The target was a cupin domain-containing protein from a Verrucomicrobiota bacterium. Its site comprised strand residues, including Phe25, Gly38 to Asn40 and Val110 to Ser112, and loops bearing Tyr15, Phe19, Tyr51 to Glu61 and Asn113 to Pro115. The binder was a nanobody, numbered sequentially rather than by an antibody scheme. All structures and binding outcomes were computed, not measured.

Target sequence: MPDITIKNLDEMERYAGSFQHGQQFFFAGKSLGLCTLGMNAIRMPPHWDHYPEHDHAADNEEELYIPLEGSGTLHAEGHTYPMQRGFLIRVGAATKRKIVPGPEGMTLLVLSNRPDSG

Starting nanobody: QVQLQESGGGLVQPGGSLRLSCAASGSISGDYAMGWYRQAPGKQREPVAISNSYGSLRYAEPVKGRFTISRDNAQNKVYLQMNSLKPEDTAVYYCWLRLRHLGLESWGQGTQVTVSS

The two are predicted to dock like this:
Amino acid sequence: MPDITIKNLDEMERYAGSFQHGQQFFFAGKSLGLCTLGMNAIRMPPHWDHYPEHDHAADNEEELYIPLEGSGTLHAEGHTYPMQRGFLIRVGAATKRKIVPGPEGMTLLVLSNRPDSG
Amino acid sequence: QVQLQESGGGLVQPGGSLRLSCAASGSISGDYAMGWYRQAPGKQREPVAISNSYGSLRYAEPVKGRFTISRDNAQNKVYLQMNSLKPEDTAVYYCWLRLRHLGLESWGQGTQVTVSS
Repeated sequence: MPDITIKNLDEMERYAGSFQHGQQFFFAGKSLGLCTLGMNAIRMPPHWDHYPEHDHAADNEEELYIPLEGSGTLHAEGHTYPMQRGFLIRVGAATKRKIVPGPEGMTLLVLSNRPDSG
Repeated sequence: QVQLQESGGGLVQPGGSLRLSCAASGSISGDYAMGWYRQAPGKQREPVAISNSYGSLRYAEPVKGRFTISRDNAQNKVYLQMNSLKPEDTAVYYCWLRLRHLGLESWGQGTQVTVSS
């Protein structure tokens, strides 16, 4: 049998902790058994304002954001950038970022590589 | 949120060693980065050692070669082995955890490390 894993987003394990606020966080990489890539998905309701602002300076993690549905805005260091289906958005590790979904919410796929060991 | 509790701080002479421990109230395997920050009096909190969710390690330059981070995902713990301690390592050490891609953070209450003769 080929080494292939196929799962619908709604089949994936979700974050079940107290931080809910209406979002759904899917452990996509874990659900698919990814070994060398980090990947998760976040389904954010309209105007959800609880995305923690943060950077990855301490762990040197570059992140790629891929909107799957809906739209939103990336806020980074005083600038704003549109996020919508078809956009591929790279954010460098040192860049502080916050994401705000728009009026229809946004489902966002997030990927990262393994950080270099420095 | 995951709750964190540090232990192992204390008073030690220069050149001595301490081992800090941090217990997490839930699973820390998979998509969690964990690590240690410290804050000296009058200074900003700074990263010391980070273990990401897939095992890559990063250390602040002042502690490279002297401090070692490790994690025990089965027991939901992370450790900081601190060797060759110096007076400038005196600080409150905080355990830190972050869910990758969402950026949700949890912090311990801190444990004091004092390096003094």

The first trial changed the binder's tyrosine 54 to phenylalanine in CDR2, where it had rested against target Arg114. The binder ended up with better predicted binding and became the current lead. Phe54 packed against target Leu37, Gly38 and Ser112 to Arg114, suggesting that the ring settled more readily there without its hydroxyl.

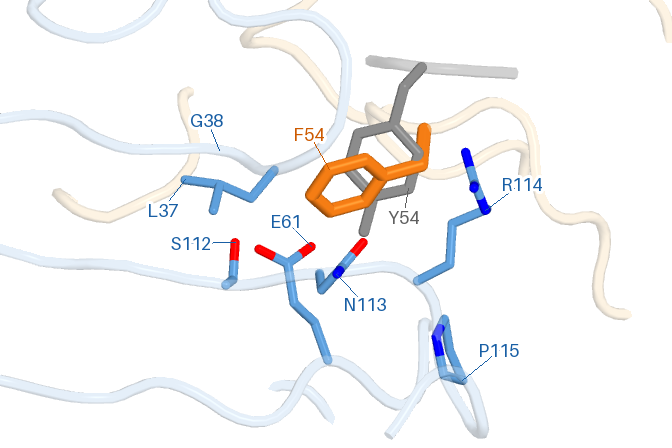
Tyrosine 54 to phenylalanine near target Leu37, Gly38 and Arg114, with the old side chain gray, the new one orange and target residues blue. Throughout, dashed lines are the polar contacts of just the one model drawn; the text goes by what most predictions agree on, which may be fewer bonds.

The second trial changed arginine 100 to leucine in CDR3, where it had only grazed the target around Asn40 and Glu61. Following this replacement, the binder was predicted to bind less tightly. Leu100 met target Gly38 and made a backbone hydrogen bond to Asn40, but binder Asp31 lost its hold on Phe27 and Asn40. The cost may have lain in this rearrangement.

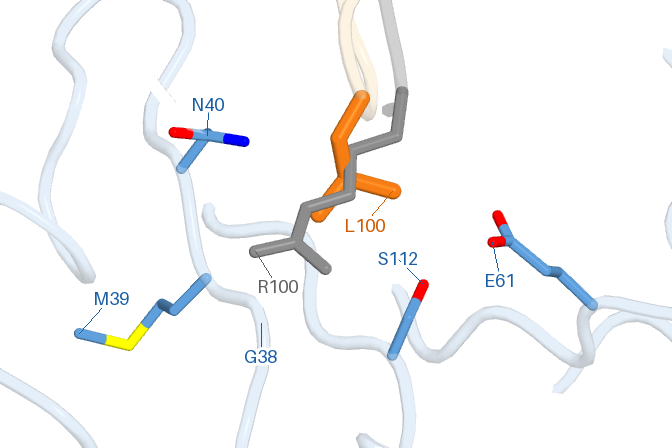
Arginine 100 to leucine near target Gly38, Asn40 and Glu61.

The third trial changed glycine 103 to proline, at a CDR3 position that had brushed target Pro52 and His54. The computed call was improved binding, and the replacement was carried forward. Pro103 packed against target Tyr51, Pro52 and His54, probably adding nonpolar surface while stiffening the loop. Binder Ser29 and Asn52 also gained hydrogen bonds, although Asp31 and Arg58 each lost one.

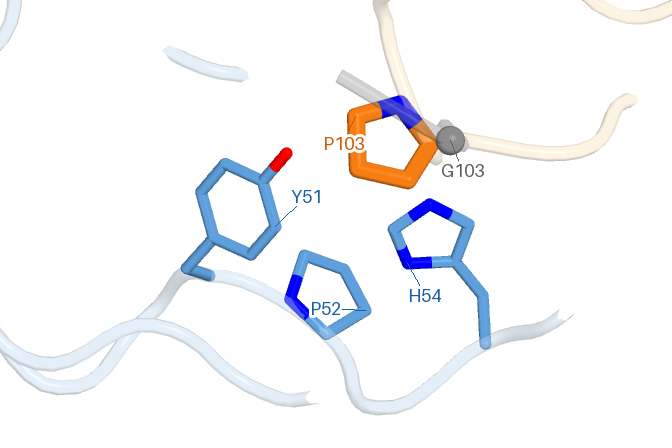
Glycine 103 to proline near target Tyr51, Pro52 and His54.

The fourth trial changed phenylalanine 54 to glycine, removing the ring from target Leu37, Gly38 and Ser112 to Arg114. In the model, the variant looked neither better nor worse than the current lead, which was kept. Gly54 made little contact, but binder Ser53 and Asn73 formed hydrogen bonds with target Asp116, perhaps compensating.

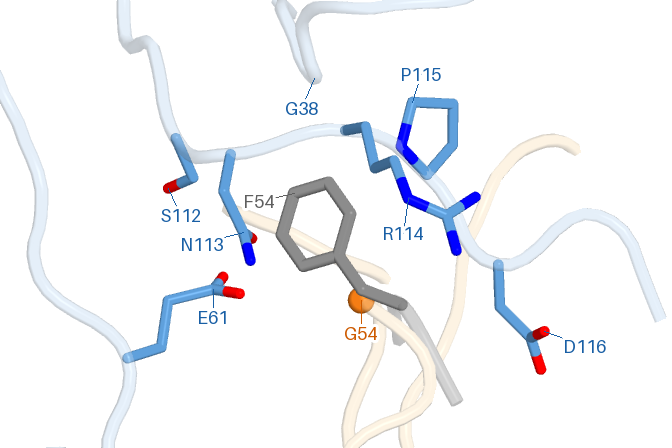
Phenylalanine 54 to glycine near target Arg114, Pro115 and Asp116.

The fifth trial paired glycine 55 to leucine, at a CDR2 position without steady contact, with leucine 104 to serine, where CDR3 had covered target Tyr15 and Phe19. The prediction was a probable impairment. Leu55 found no partner, Ser104 scarcely reached Phe19, and binder Arg98 lost its salt bridge to target Asp59. Reduced aromatic packing was a plausible cause, though neither replacement was tested alone.

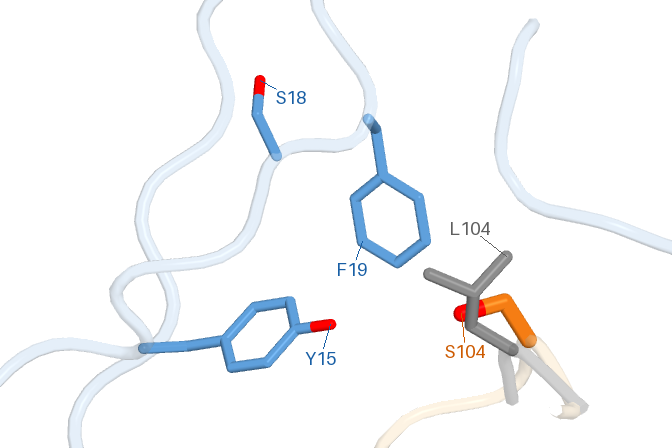
Leucine 104 to serine near target Tyr15 and Phe19.

The sixth trial combined serine 29 to leucine with proline 103 to alanine. Ser29, in CDR1, had hydrogen-bonded to target Glu13 and Lys30, while Pro103 had met Tyr51, Pro52 and His54. The binder ended up with worse predicted binding. Both new residues kept the same neighbours, but leucine could not make serine's hydrogen bonds and alanine lacked proline's rigidity. Either could have mattered.

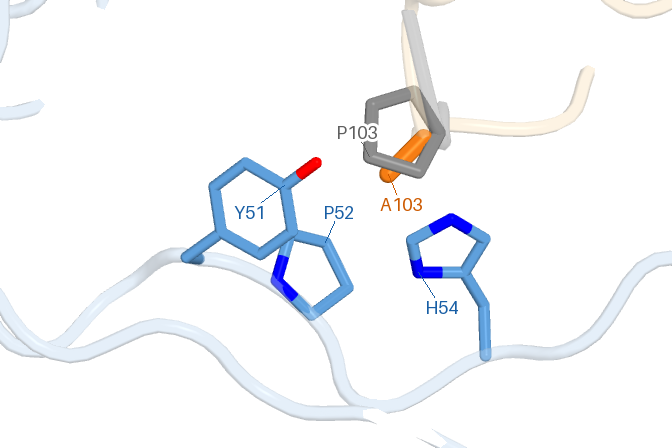
Proline 103 to alanine near target Tyr51, Pro52 and His54.

The seventh trial changed phenylalanine 54 to aspartate, placing a charge where the ring had met target Leu37, Gly38 and Arg114. Following this, the binder was expected to bind far less tightly. Asp54 formed a salt bridge with Arg114, but the pose shifted and binder Ile50 and Asn52 let go of target Asp59. The ion pair apparently could not offset that disruption.

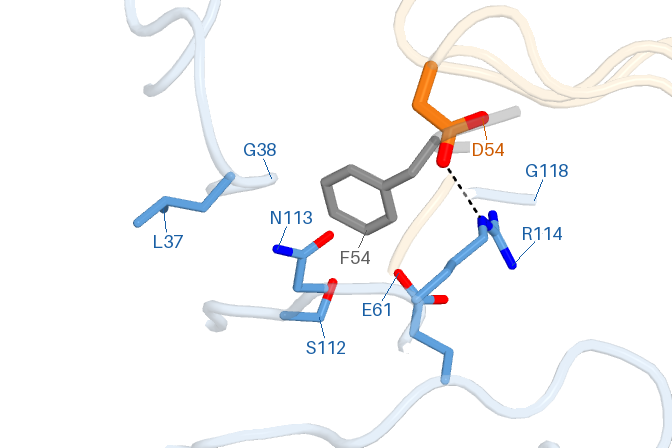
Phenylalanine 54 to aspartate near target Glu61 and Arg114.

The eighth trial combined phenylalanine 54 to tyrosine, beside target Ser112 to Arg114, with leucine 102 to methionine, where CDR3 lay against Tyr15, Phe19 and Phe25. The computed call was unchanged binding, and neither was adopted. Met102 kept all three aromatic partners, while Tyr54 now hydrogen-bonded to the target backbone at Asp59 and Asn60. Those bonds may have balanced lost packing, although the individual effects were unresolved.

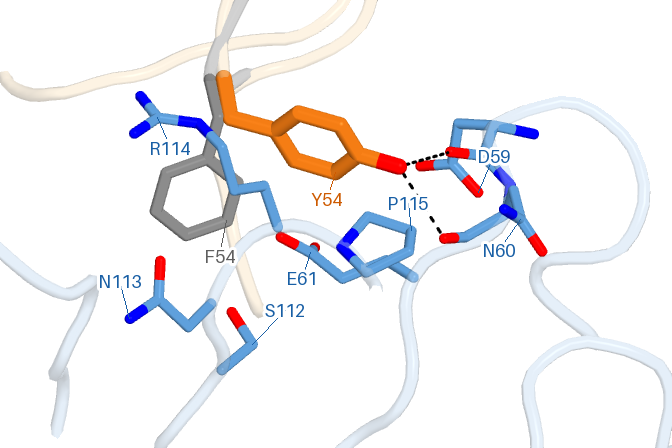
Phenylalanine 54 to tyrosine near target Asp59, Asn60 and Arg114.

The ninth trial changed histidine 101 to isoleucine. This CDR3 residue had nestled against target Phe25, Gly38 to Asn40, Val110 and Leu111, hydrogen-bonding to Asn40 and Ser112. The variant looked like a far worse binder than the current lead in the prediction. Ile101 touched only Phe25, Phe27 and Asn40, and made neither bond. Its branched, nonpolar side chain seemingly matched neither the pocket's shape nor its polar groups.

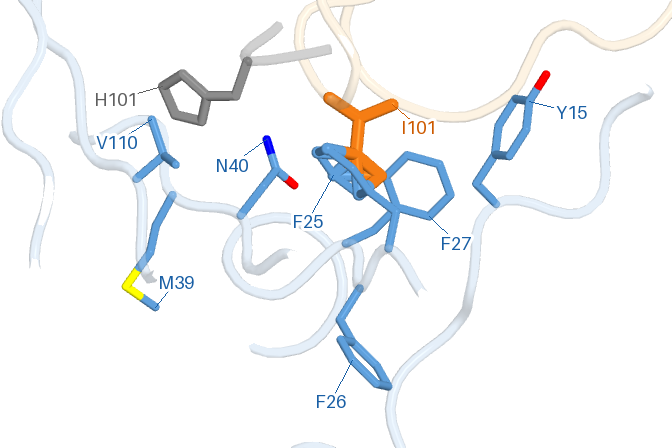
Histidine 101 to isoleucine near target Phe25, Phe27 and Asn40.

The tenth trial changed phenylalanine 54 to isoleucine, again at the patch from target Leu37 to Arg114's loop. The model indicated a probable large impairment. Ile54 retained only Arg114, and binder Asn52 lost its hydrogen bond to target Asp59. Since glycine had been tolerated, awkward branched bulk was a likelier explanation than the missing ring alone.

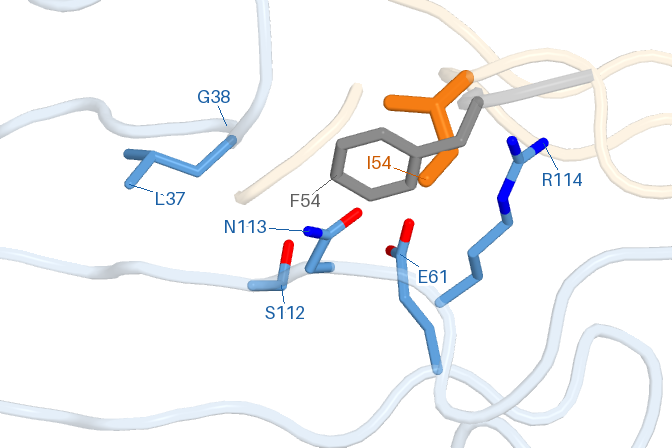
Phenylalanine 54 to isoleucine near target Leu37, Gly38 and Arg114.

The eleventh trial changed leucine 102 to proline, amid target Tyr15, Phe19 and Phe25. Predicted binding ended up far worse. Pro102 touched the same rings, so its own contacts did not explain the result. Backbone strain may have spread outward, as binder Ser29 lost its bonds to target Glu13 and Lys30.

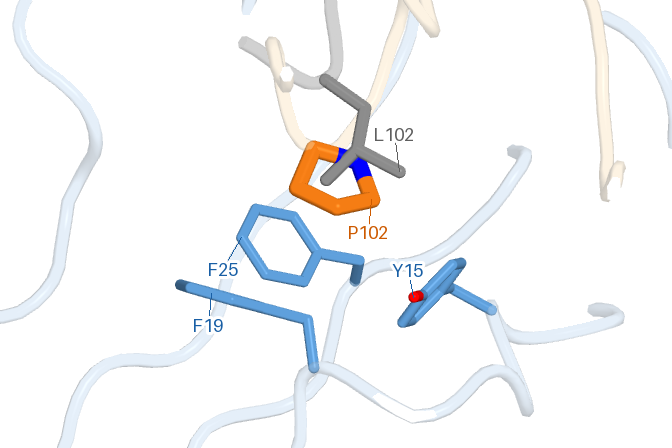
Leucine 102 to proline near target Tyr15, Phe19 and Phe25.

The twelfth trial changed histidine 101 to leucine, in the pocket where it had bonded to target Asn40 and Ser112. Following the replacement, the binder was predicted to bind less tightly. Leu101 reached Val110 and Leu111, unlike isoleucine, but made no hydrogen bonds, and the salt bridge from binder Arg98 to target Asp59 disappeared. Filling the pocket apparently supplied only part of histidine's contribution.

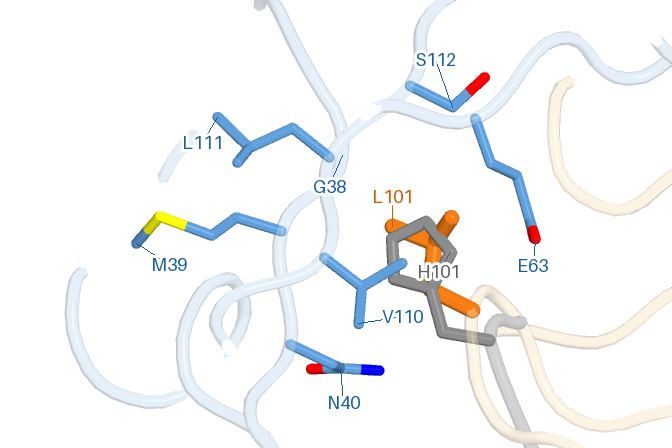
Histidine 101 to leucine near target Asn40, Val110 and Ser112.

The thirteenth trial changed phenylalanine 54 to histidine, exchanging the ring that lay against target Leu37, Gly38 and Ser112 to Arg114. The computed call was weakened binding. His54 of the binder packed only on Arg114 and Pro115. The more polar ring seemed to give up the patch without the compensating hydrogen bonds seen with glycine.

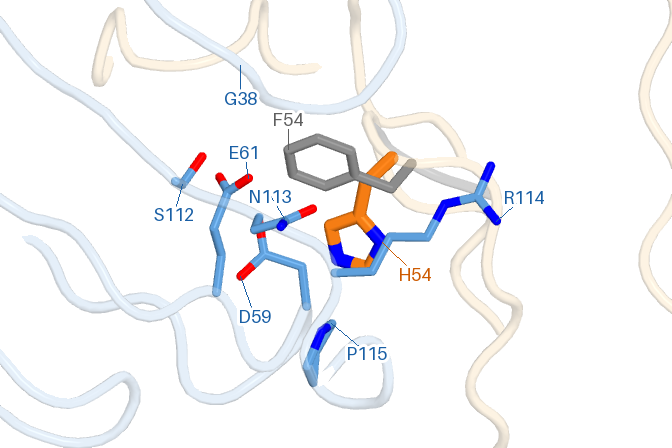
Phenylalanine 54 to histidine near target Gly38, Arg114 and Pro115.

The fourteenth trial changed asparagine 52 to histidine in CDR2, where it had packed on target Asp59 and hydrogen-bonded to its backbone. The modelled variant looked far worse than the current lead. His52 made no lasting contact, and binder Ile50 and Phe54 also lost packing. The compact amide had probably helped seat the whole loop.

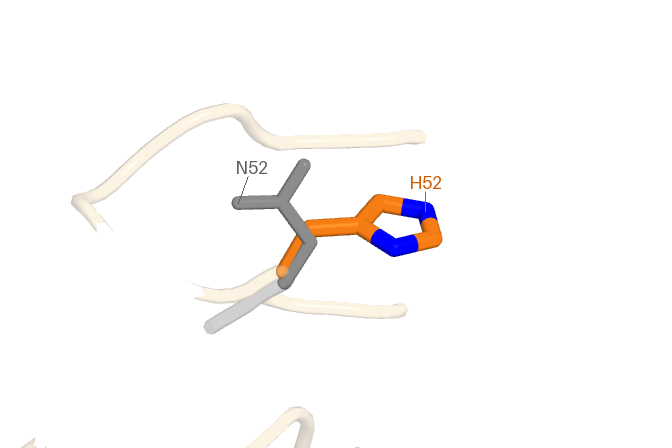
Asparagine 52 to histidine, with the old binder overlaid on the new pose and no target residue near enough to draw.

The fifteenth trial paired glycine 30 to leucine, where CDR1 had skimmed target Phe27 and Lys30, with leucine 99 to asparagine, where CDR3 had packed on Tyr15 and Phe27. A probable impairment was predicted. Leu30 met Lys30, but Asn99 hardly touched Tyr15, and binder Ser29 lost both hydrogen bonds. Poorer aromatic coverage or a disturbed CDR1 could have been responsible.

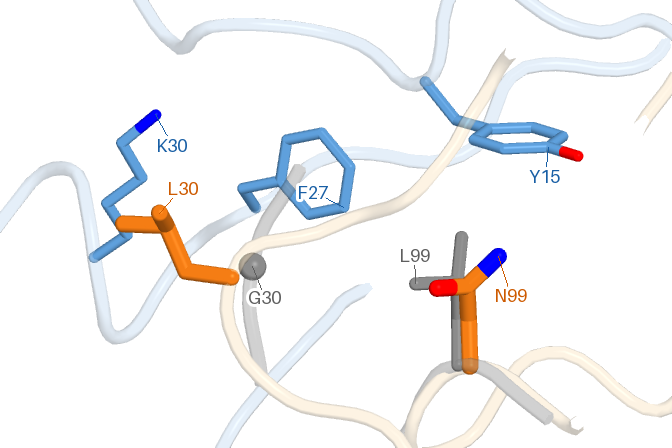
Leucine 99 to asparagine and glycine 30 to leucine near target Tyr15, Phe27 and Lys30.

The sixteenth trial changed arginine 58 to serine in CDR2, where it had bonded to the backbone of target Ala57 and leaned on Asn60. Predicted binding ended up about as before, and arginine was retained. Ser58 merely brushed target Ala58, suggesting that arginine's contacts had contributed little.

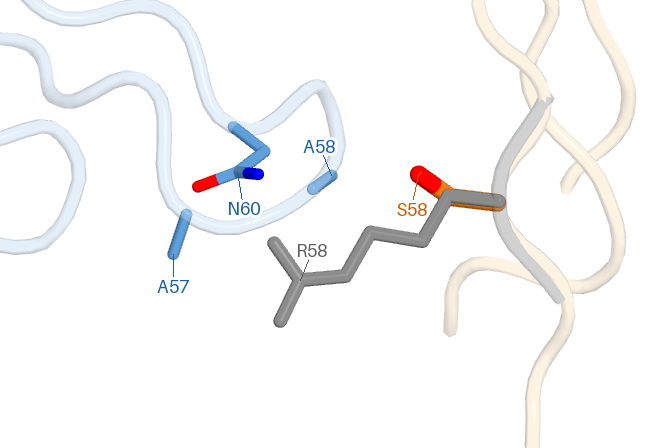
Arginine 58 to serine near target Ala57, Ala58 and Asn60.

The seventeenth trial changed leucine 104 to methionine, beside target Tyr15 and Phe19. Following this, the binder was expected to bind about as tightly as the current lead, which stood. Met104 kept Phe19 and traded Tyr15 for Pro52, apparently an even exchange of nonpolar contacts.

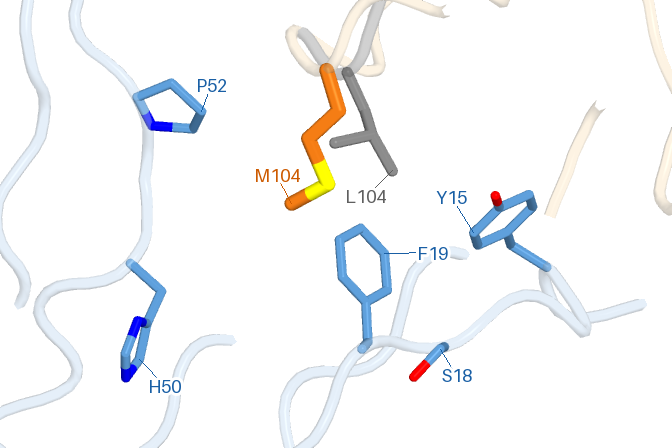
Leucine 104 to methionine near target Tyr15, Phe19 and Pro52.

The eighteenth trial combined aspartate 31 to arginine, at a CDR1 position by then without steady contact, with arginine 100 to leucine, where the binder had met target Gly38 and Asn40. The computed call was improved binding, and both were carried forward. Arg31 lightly touched target Cys35, Leu37 and Gly38, Leu100 preserved the old contacts, and binder Asn52 and Ser53 engaged target Glu61, which may explain the gain. Leu100 had fared worse alone, but in a lead lacking Pro103, so neither replacement could take sole credit.

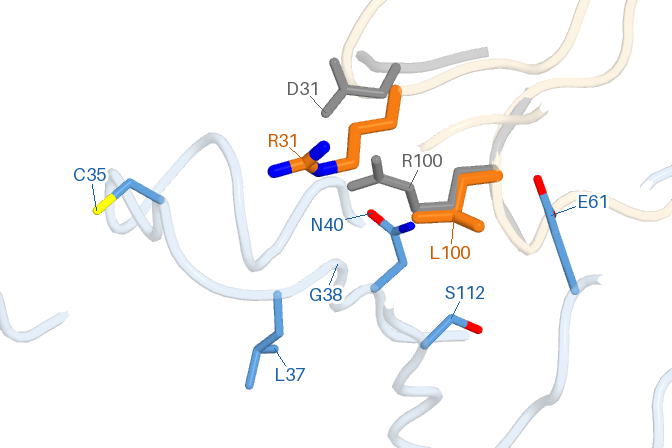
Arginine 100 to leucine and aspartate 31 to arginine near target Leu37, Gly38 and Asn40.

This design, carrying Arg31, Phe54, Leu100 and Pro103, was the best overall. Its interface was confidently modelled, and its predicted binding was far better than that of the starting nanobody.

Final nanobody: QVQLQESGGGLVQPGGSLRLSCAASGSISGRYAMGWYRQAPGKQREPVAISNSFGSLRYAEPVKGRFTISRDNAQNKVYLQMNSLKPEDTAVYYCWLRLLHLPLESWGQGTQVTVSS

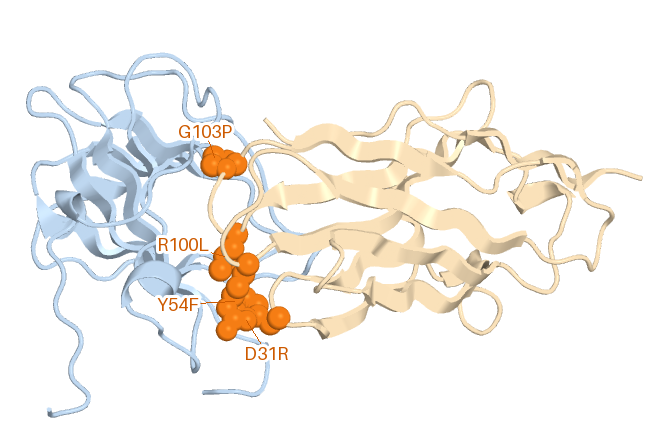
The whole final complex, with the target pale blue, the binder pale orange and side chains differing from the start as orange spheres.

The predictions favored a CDR3 anchored by His101, which both filled the strand pocket and hydrogen-bonded to target Asn40 and Ser112. Around it, they favored nonpolar side chains at binder positions 99, 102 and 104 over target Tyr15, Phe19, Phe25 and Phe27, and Pro103 against Tyr51 and Pro52. Binder Asn52 and Arg98 held target Asp59, while Ser29 bonded to Glu13 and Lys30. Phenylalanine suited position 54, although glycine was tolerated, and position 58 did not need arginine. Arg31 and Leu100 were supported only as a pair. The predictions disfavored aliphatic residues at 101, proline at 102, histidine at 52, and aspartate, isoleucine or histidine at 54, and, less certainly, small polar residues at 99 and 104.